Client: The target is the DUF5615 domain-containing protein from Rubidibacter lacunae.

Target sequence: MLRSTPAPILVPEATESLKLLLDENLSPNIAQTLCEEDLVDAVSIRNRGHCGRSDREVWALAYKEDRILVTANVKDFEAIARASEVHGGLILLLDADLRRSEQLESLRMAIPLVQRELAEGRGMINRALYFGWRSGVQYFWEIPREQAIDEFA

Starting binder: QAIEVRFRLAKRNVRIEAKNLEEFLAALADILERIEEFEGVDEEELEKILEKAKKAAEEFEKEEKEEEQ

Predicted structure:
């Protein structure tokens, strides 16, 4: 429903590639493969020369470049997202120790879910896809600012 | 191809997509573990979520049988 959405954030054009930022624990080769074979604008934090940066710095880069952040560090980035007024969305990989081929397969399963969500008009602003490779778990869940409602606490 | 259920839990919109009821329940369990106030979830609200999932699973099974014929 687009009834009351005077949002200040511009929605990417429908013909643009999905833009992702892969956290440092994901192989950079995955980003290249996604760009070449899956028509996704994926960048690894390692390819930006940002290895060793804090979670807050990774977060800021994803926001600055309008990229959905892909990470297996669920707890830390959930906390950052809940402290943020607005974010461009997350793909949270529930398995932290996947091999490179499993990481790629996970993203190849998750990306169409996000692309379909965007095509259906739901967006990823202030939302995350939670994706479990081993479990088969997948769901979208809003992550609004935790204290946005409680101005007087 | 999938069971899709949308609902609101703890004032946050959720959309689960699962291949079957077992995977749906696994996703719901994962969500409930992440809610710090799990013990505060209204039993009636949870029953409604489970009923939606059951209906979605039944509809999915009916569609599979019709396609097999």
């Amino acid at each position: 429903m687009l009834r009351s959405t005077p949002a200040p954030i511009l929605v990417p054009e429908a013909t643009e590639s999905l833009k992702l930022l892969l956290d440092e624990n994901l192989s950079p080769n995955i980003a290249q493969t996604l760009c070449e074979e899956d028509l996704v604008d994926a960048v690894s934090i390692r390819n930006r020369g940002h290895c060793g940066r804090s979670d807050r710095e990774v977060w800021a880069l994803a926001y600055k470049e309008d990229r959905i952040l892909v990470t297996a560090n669920v707890k830390d980035f959930e906390a950052i997202a809940r402290a943020s007024e607005v974010h461009g969305g997350l793909i949270l990989l529930l398995d932290a120790d996947l091999r490179r081929s499993e990481q790629l397969e996970s993203l190849r399963m998750a990306i169409p879910l996000v692309q379909r969500e965007l095509a259906e008009g739901r967006g990823m602003i202030n939302r995350a896809l939670y994706f479990g490779w081993r479990s088969g778990v997948q769901y979208f869940w809003e992550i609004p600012r935790e204290q946005a409602i409680d101005e007087f606490a | 191809q999938a069971i899709e259920v949308r609902f609101r839990l703890a004032k946050r919109n959720v959309r689960i997509e699962a291949k079957n009821l077992e995977e749906f329940l696994a996703a719901l369990a994962d969500i409930l573990e992440r809610i710090e106030e799990f013990e505060g979830v209204d039993e009636e609200e949870l029953e409604k979520i489970l009923e939606k999932a059951k209906k979605a699973a039944e509809e999915f099974e009916k569609e599979e049988k019709e396609e097999e014929q």

Consultant: Every structure and every effect on binding discussed here comes from computation, not from measurement.

Client: What happens when the binder's Leu9 goes to Ser and Glu17 to Asn?

Consultant: The modelled interface deteriorates, so the starting design stays. On the binder's first strand, Leu9 grazes target Trp141, while Ser makes no lasting contact. On the second, Asn17 gives up Glu's salt bridge to target Arg116 and gains hydrogen bonds to Gln138. Either substitution could be responsible.

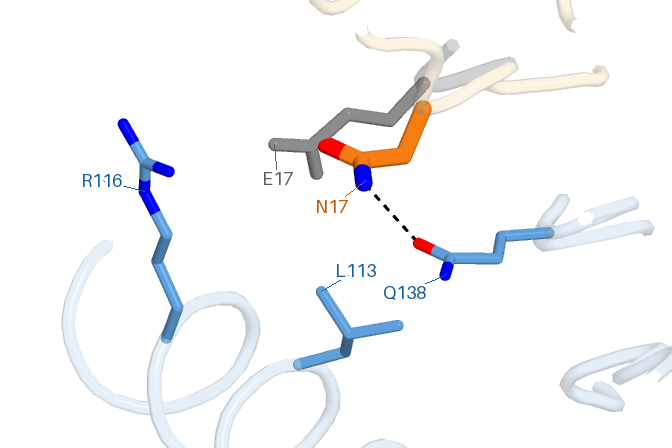
Glu17 to Asn near target Leu113, Arg116 and Gln138, with the old side chain gray, the new one orange and target residues blue. Each close-up shows one of several predicted models, with close polar atoms joined by dashes; some don't hold up in repeat predictions, and the text doesn't count them.

Client: How about Arg12 to Ser with Glu17 to Val?

Consultant: This pair is predicted to stabilize the complex and becomes the best design so far. Binder Arg12 packs against target Trp141 and Pro144 but lies near the like-charged Arg82. Ser removes that possible repulsion, hydrogen-bonds to Trp141 and keeps the bond to Glu142's backbone. Val17, well suited to a strand, pairs its backbone with target Gln138, while binder Glu4 takes over the Arg116 salt bridge. The credit cannot be divided.

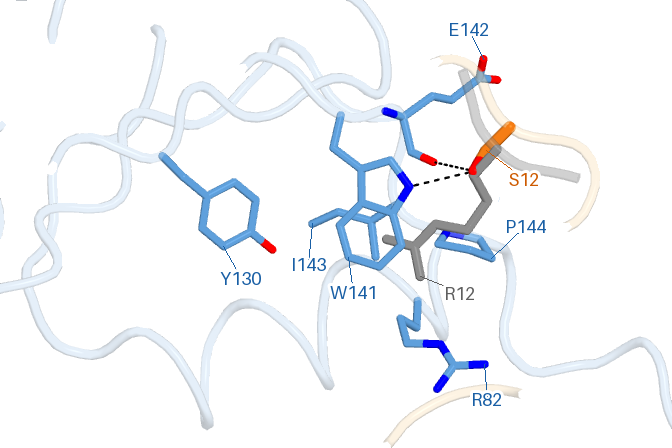
Arg12 to Ser beside target Arg82, Trp141, Glu142 and Pro144.

Client: From there, Ile16 to Phe and Phe38 to Asn?

Consultant: The modelled interface deteriorates sharply, and neither is kept. Binder Ile16 rests against target Tyr139, which Phe only brushes. On the first helix, Phe38 lies against target Glu78, Arg82 and Trp141, whereas Asn offers just a hydrogen bond to Arg82. Lost packing at either site may explain it.

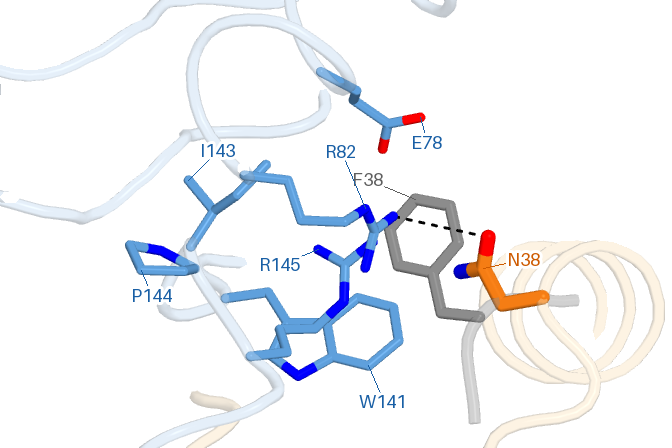
Phe38 to Asn near target Glu78, Arg82 and Trp141.

Client: And Ala27 to Ile with Asp30 to Glu?

Consultant: They are predicted to destabilize the complex severely and are dropped. In the binder's first helix, both original residues touch target Val137, and Asp30 also packs against and hydrogen-bonds to Tyr139. The mutant cannot be placed reliably on the target, so crowding by the larger side chains is only a guess.

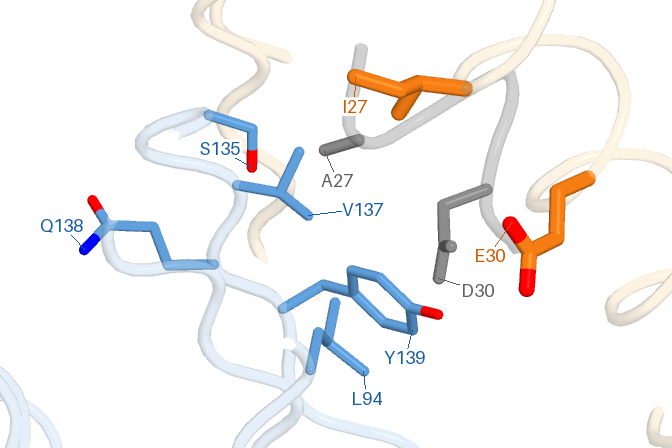
Asp30 to Glu and Ala27 to Ile, with target Val137, Gln138 and Tyr139.

Client: What does Ile31 to Leu do?

Consultant: The modelled interface is essentially unchanged, so Ile stays. Both isomers reach from the first helix to target Tyr139 and Trp141, suggesting that these rings accept more than one hydrophobic shape.

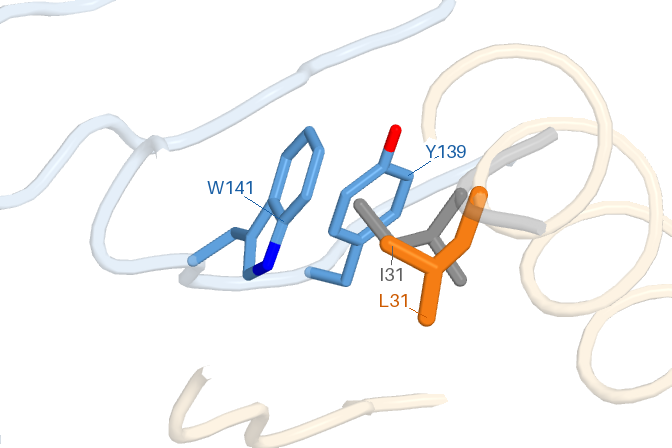
Ile31 to Leu beside target Tyr139 and Trp141.

Client: What about Ala27 to Val on its own?

Consultant: The modelled interface deteriorates badly, and Ala stays. Again no trustworthy binding arrangement emerges. Ala's methyl group sits against target Val137, and I infer that a branched side chain does not fit there. That could also account for the Ile27 mutant.

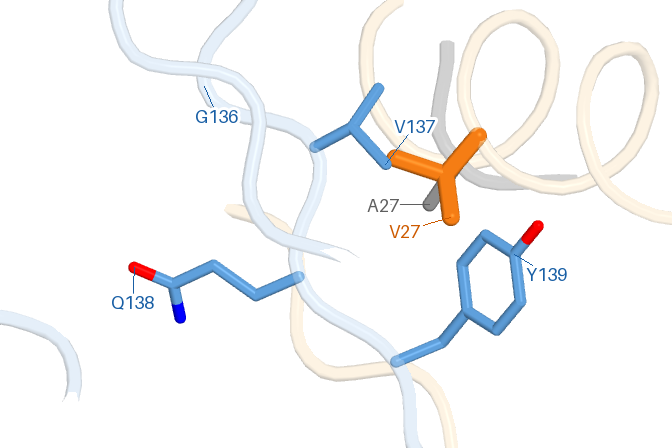
Ala27 to Val, overlaid on the earlier design's pose, near target Gly136, Val137 and Gln138.

Client: Lys19 to Tyr?

Consultant: That is predicted to stabilize the complex, giving a new best design so far. In this binder loop, Lys skims target Met109 and Tyr skims Gln138. Elsewhere, binder Leu9 settles against target Trp141, and binder Arg15 is no longer close to the like-charged Arg116. The benefit may be indirect, since Tyr's own contact explains little.

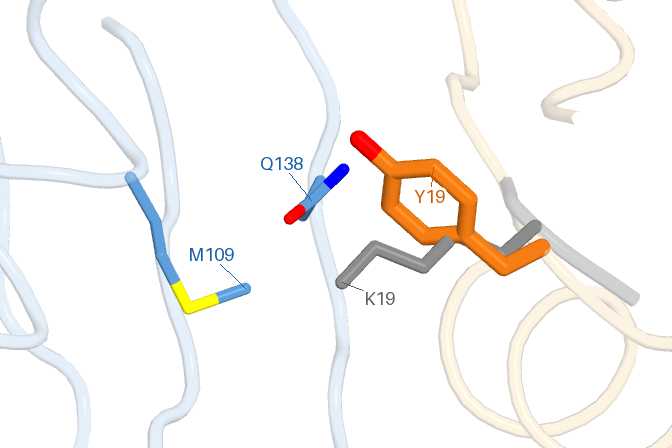
Lys19 to Tyr with target Met109 and Gln138.

Client: How does Ala27 to Ser fare?

Consultant: The modelled interface deteriorates, so Ala is retained. Ser trades packing on target Val137 for a hydrogen bond to the Gln138 backbone. Binder Leu9 and Arg15 also lose their packing against target Trp141 and Phe140, respectively. In this design, the new bond apparently does not repay those losses.

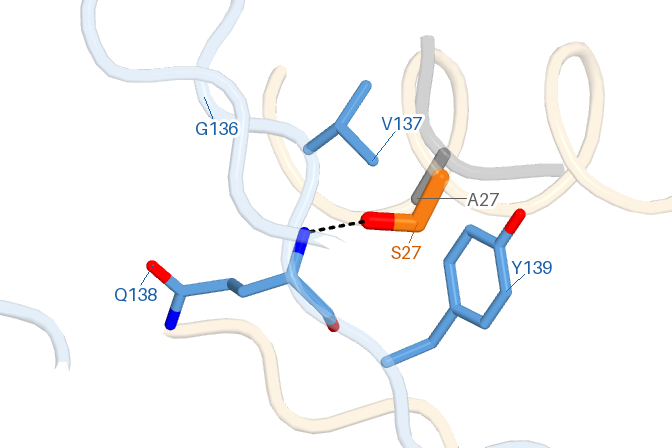
Ala27 to Ser near target Val137, Gln138 and Tyr139.

Client: And Phe38 to His?

Consultant: Predicted stability hardly moves, and Phe stays. In this comparison Phe packs against target Arg82, while His also reaches Trp141 and Glu78, hydrogen-bonding to the latter. Binder Glu39 gains a salt bridge to Arg82, but Leu9 leaves Trp141. A polar ring seems an adequate replacement on this partly charged surface.

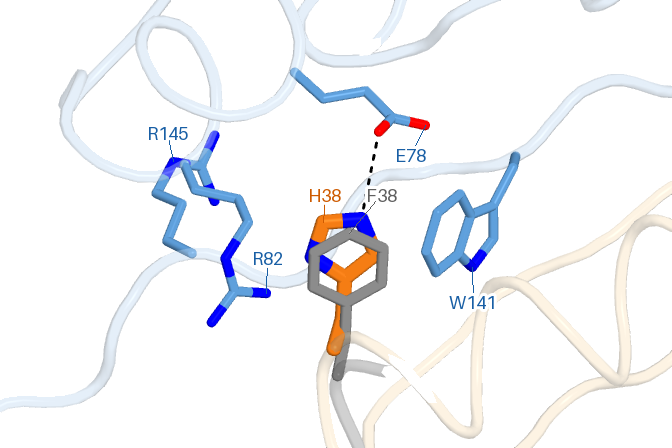
Phe38 to His among target Glu78, Arg82 and Trp141.

Client: What comes of Val14 to Asp?

Consultant: It is predicted to destabilize the complex greatly and is discarded. Val14, on the binder's second strand, lies against target Trp141. Asp keeps that contact, adding a hydrogen bond to Glu142's backbone and a salt bridge to Arg145, but binder Ser12 loses its bond to Trp141 and Ala27 leaves Val137. Stripping water from a charge beside an aromatic ring probably costs more than the polar contacts return.

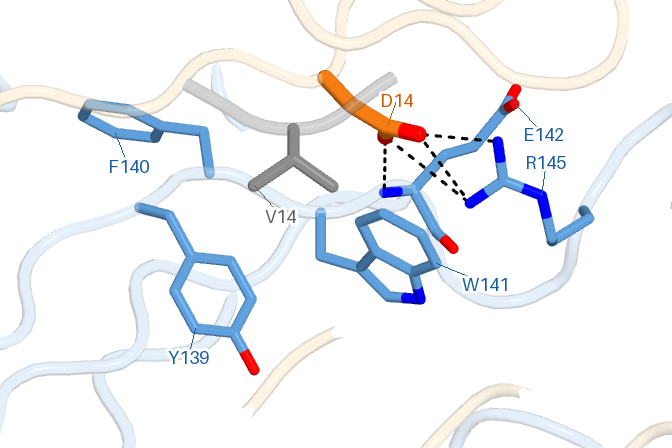
Val14 to Asp near target Trp141, Glu142 and Arg145.

Client: Ile35 to Ala?

Consultant: The modelled interface improves, and this mutant is now the best design so far. Ala still touches target Trp141, and binder Glu39, a helical turn away, forms a salt bridge with target Arg82. That bridge brings no net gain in the His38 mutant, so it may not be the whole reason. Less bulk might let the helix sit more comfortably against Trp141.

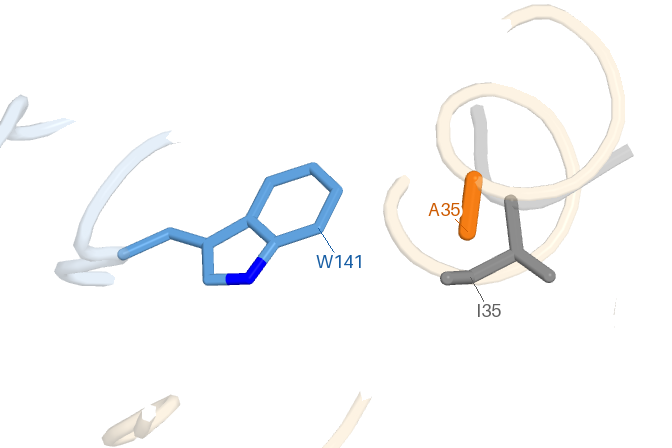
Ile35 to Ala beside target Trp141.

Client: What about Glu23 to Arg together with Arg34 to Tyr?

Consultant: A large destabilization of the complex is predicted, so neither carries forward. Binder position 23 touches target Gly136 with either charge. Further along the helix, Tyr34 preserves Arg's packing against target Tyr130 and Trp141 but loses the salt bridge to Glu78 and the hydrogen bond to Tyr139. Those losses are a plausible cause, though the charge reversal at 23 may contribute.

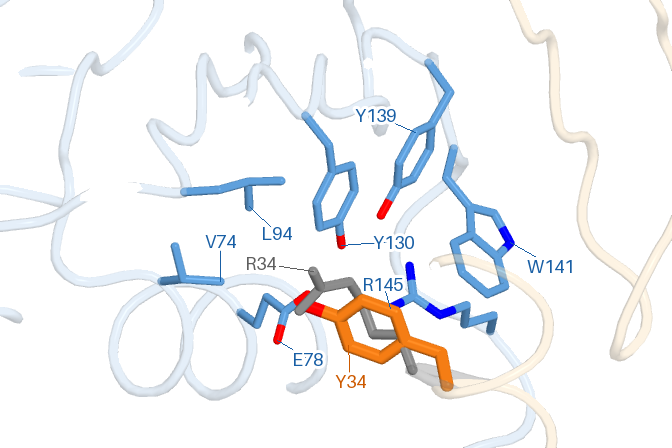
Arg34 to Tyr among target Glu78, Tyr130, Tyr139 and Trp141.

Client: And Glu4 to Asp with Glu37 to Asn?

Consultant: The modelled interface holds about level, and the pair is not adopted. The shorter Asp4 loses the salt bridge from the binder's first strand to target Arg116. Position 37 stays marginal, grazing target Lys75 as Glu and Arg82 as Asn. The Arg116 bridge therefore looks dispensable.

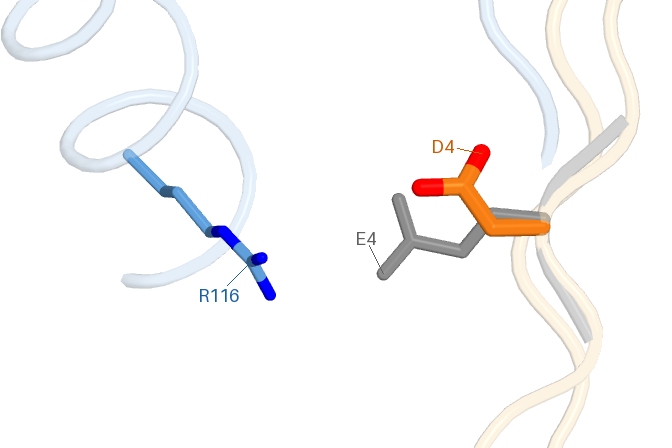
Glu4 to Asp near target Arg116.

Client: Glu39 to Asp?

Consultant: No appreciable change in stability is predicted, so Glu remains. Either acid forms a salt bridge from the binder's first helix to target Arg82, and the length of the side chain seems to matter little.

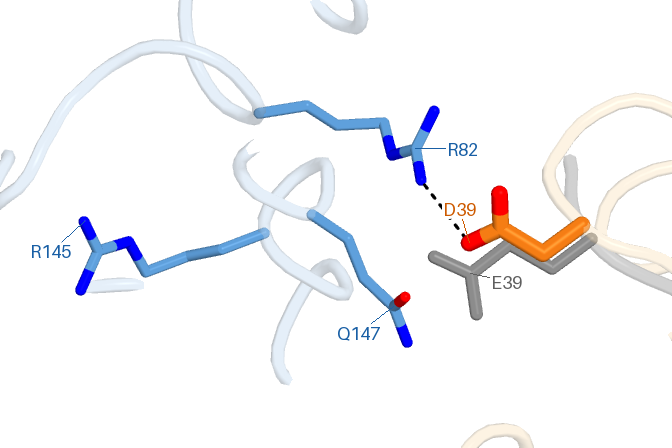
Glu39 to Asp with target Arg82, Arg145 and Gln147.

Client: What if Ile31 to Val accompanies Glu39 to Asp?

Consultant: The modelled interface improves, and both enter the best design so far. Here binder Ile31 contacts only target Tyr139, whereas Val contacts Trp141 too, and binder Val14 now reaches Tyr139. Asp39 keeps the Arg82 bridge. Since Asp39 alone is neutral, Val31 probably drives the gain, at least in this pairing, perhaps by letting the binder nestle closer to both rings.

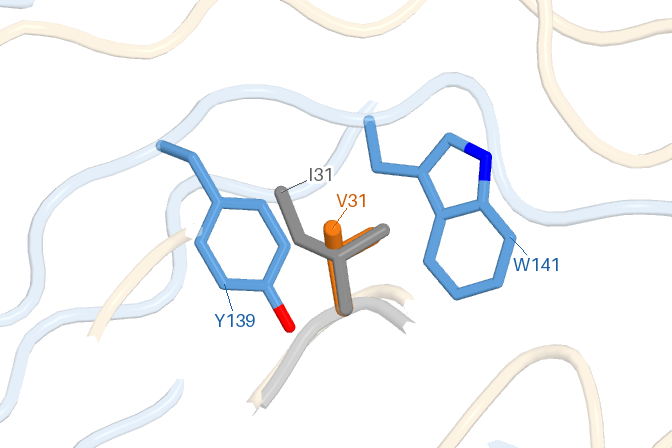
Ile31 to Val beside target Tyr139 and Trp141.

Client: How about Leu9 to Lys and Arg34 to Met?

Consultant: They are predicted to destabilize the complex heavily and are set aside. Lys9 abandons Leu's packing on target Trp141 and merely brushes Glu146 and Gln147. Met34 lies against target Tyr130, Tyr139 and Trp141 but lacks Arg's Glu78 salt bridge and Tyr139 hydrogen bond, and the binder shifts position. As with Tyr34, packing alone may be insufficient, although Lys9 could share the blame.

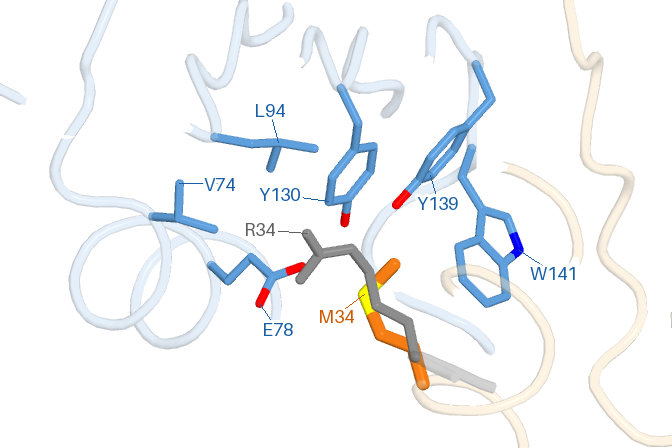
Arg34 to Met among target Glu78, Tyr130, Tyr139 and Trp141.

Client: And Ala27 to Ser with Val41 to Leu?

Consultant: The modelled interface stays much the same, so neither is taken up. Ser27 again exchanges packing on target Val137 for a bond to the Gln138 backbone, while binder loop position 41 has no persistent target contact either way. The contacts do not explain why Ser is tolerated now; Leu41 or the intervening substitutions may compensate.

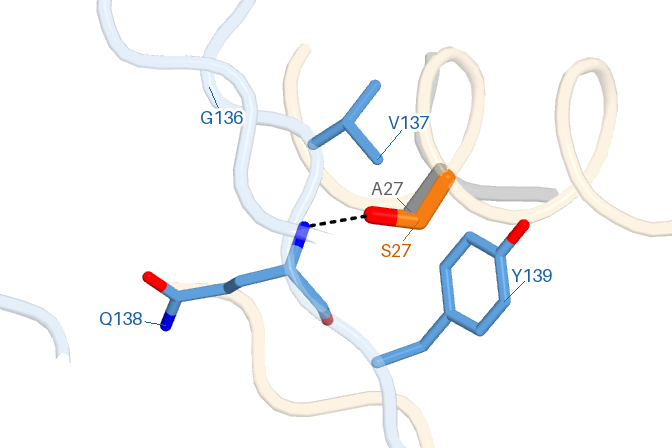
Ala27 to Ser with target Gly136, Val137 and Gln138.

Client: Lys54 to Met?

Consultant: The predicted effect is negligible, and Lys stays. This position is on the binder's second helix, where neither side chain makes regular contact with the target.

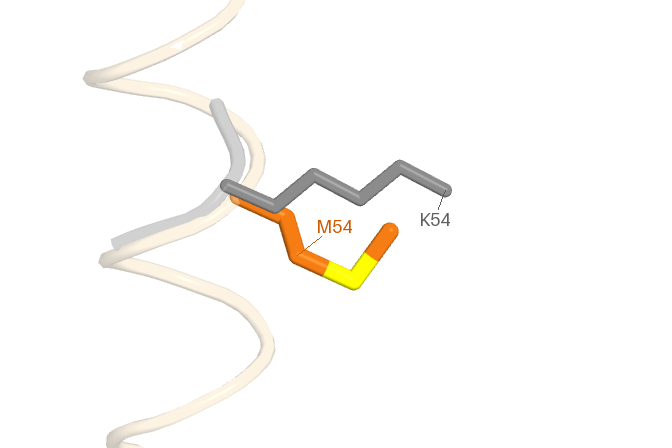
Lys54 to Met, with no target residue near enough to draw.

Client: Which design comes out best overall?

Consultant: The one combining Arg12 to Ser, Glu17 to Val, Lys19 to Tyr, Ile31 to Val, Ile35 to Ala and Glu39 to Asp. Its interface is modelled with confidence, and the complex is predicted to be far more stable than the starting one.

Final binder: QAIEVRFRLAKSNVRIVAYNLEEFLAALADVLERAEEFDGVDEEELEKILEKAKKAAEEFEKEEKEEEQ

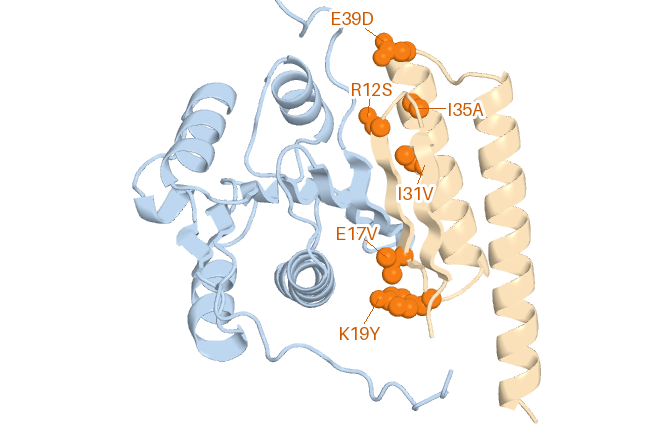
The whole final complex, with the target pale blue, the binder pale orange and side chains that differ from the start as orange spheres.

Client: What does this target want from a binder?

Consultant: The predictions favor a strand that pairs with the target's backbone, through binder Asn13, Arg15 and Val17 opposite target Glu142, Phe140 and Gln138. Around the target's Tyr139 and Trp141 they favor hydrophobic side chains: Leu9, Val14 and Ile16 from the binder's strands, and compact Val31 and Ala35 from its helix. Small, uncharged Ser12 is favored in combination with Val17, as is Tyr in the loop at 19.

Along the helix, the modelled preference is for a very small residue at 27, most dependably Ala, against target Val137. Binder Asp30 and Arg34 both hydrogen-bond to target Tyr139, and Arg34 also bridges to Glu78. A ring at binder position 38, Phe or His, and either acid at 39 suit target Arg82.

The clearest things to avoid are branching at binder position 27 and a negative charge at 14. Replacing Ile16 or Arg34, or removing the ring at 38, also looks risky, though that evidence comes only from paired substitutions. Throughout, the predictions favor close nonpolar fit around the target's aromatic rings over extra polar bonds gained at its expense.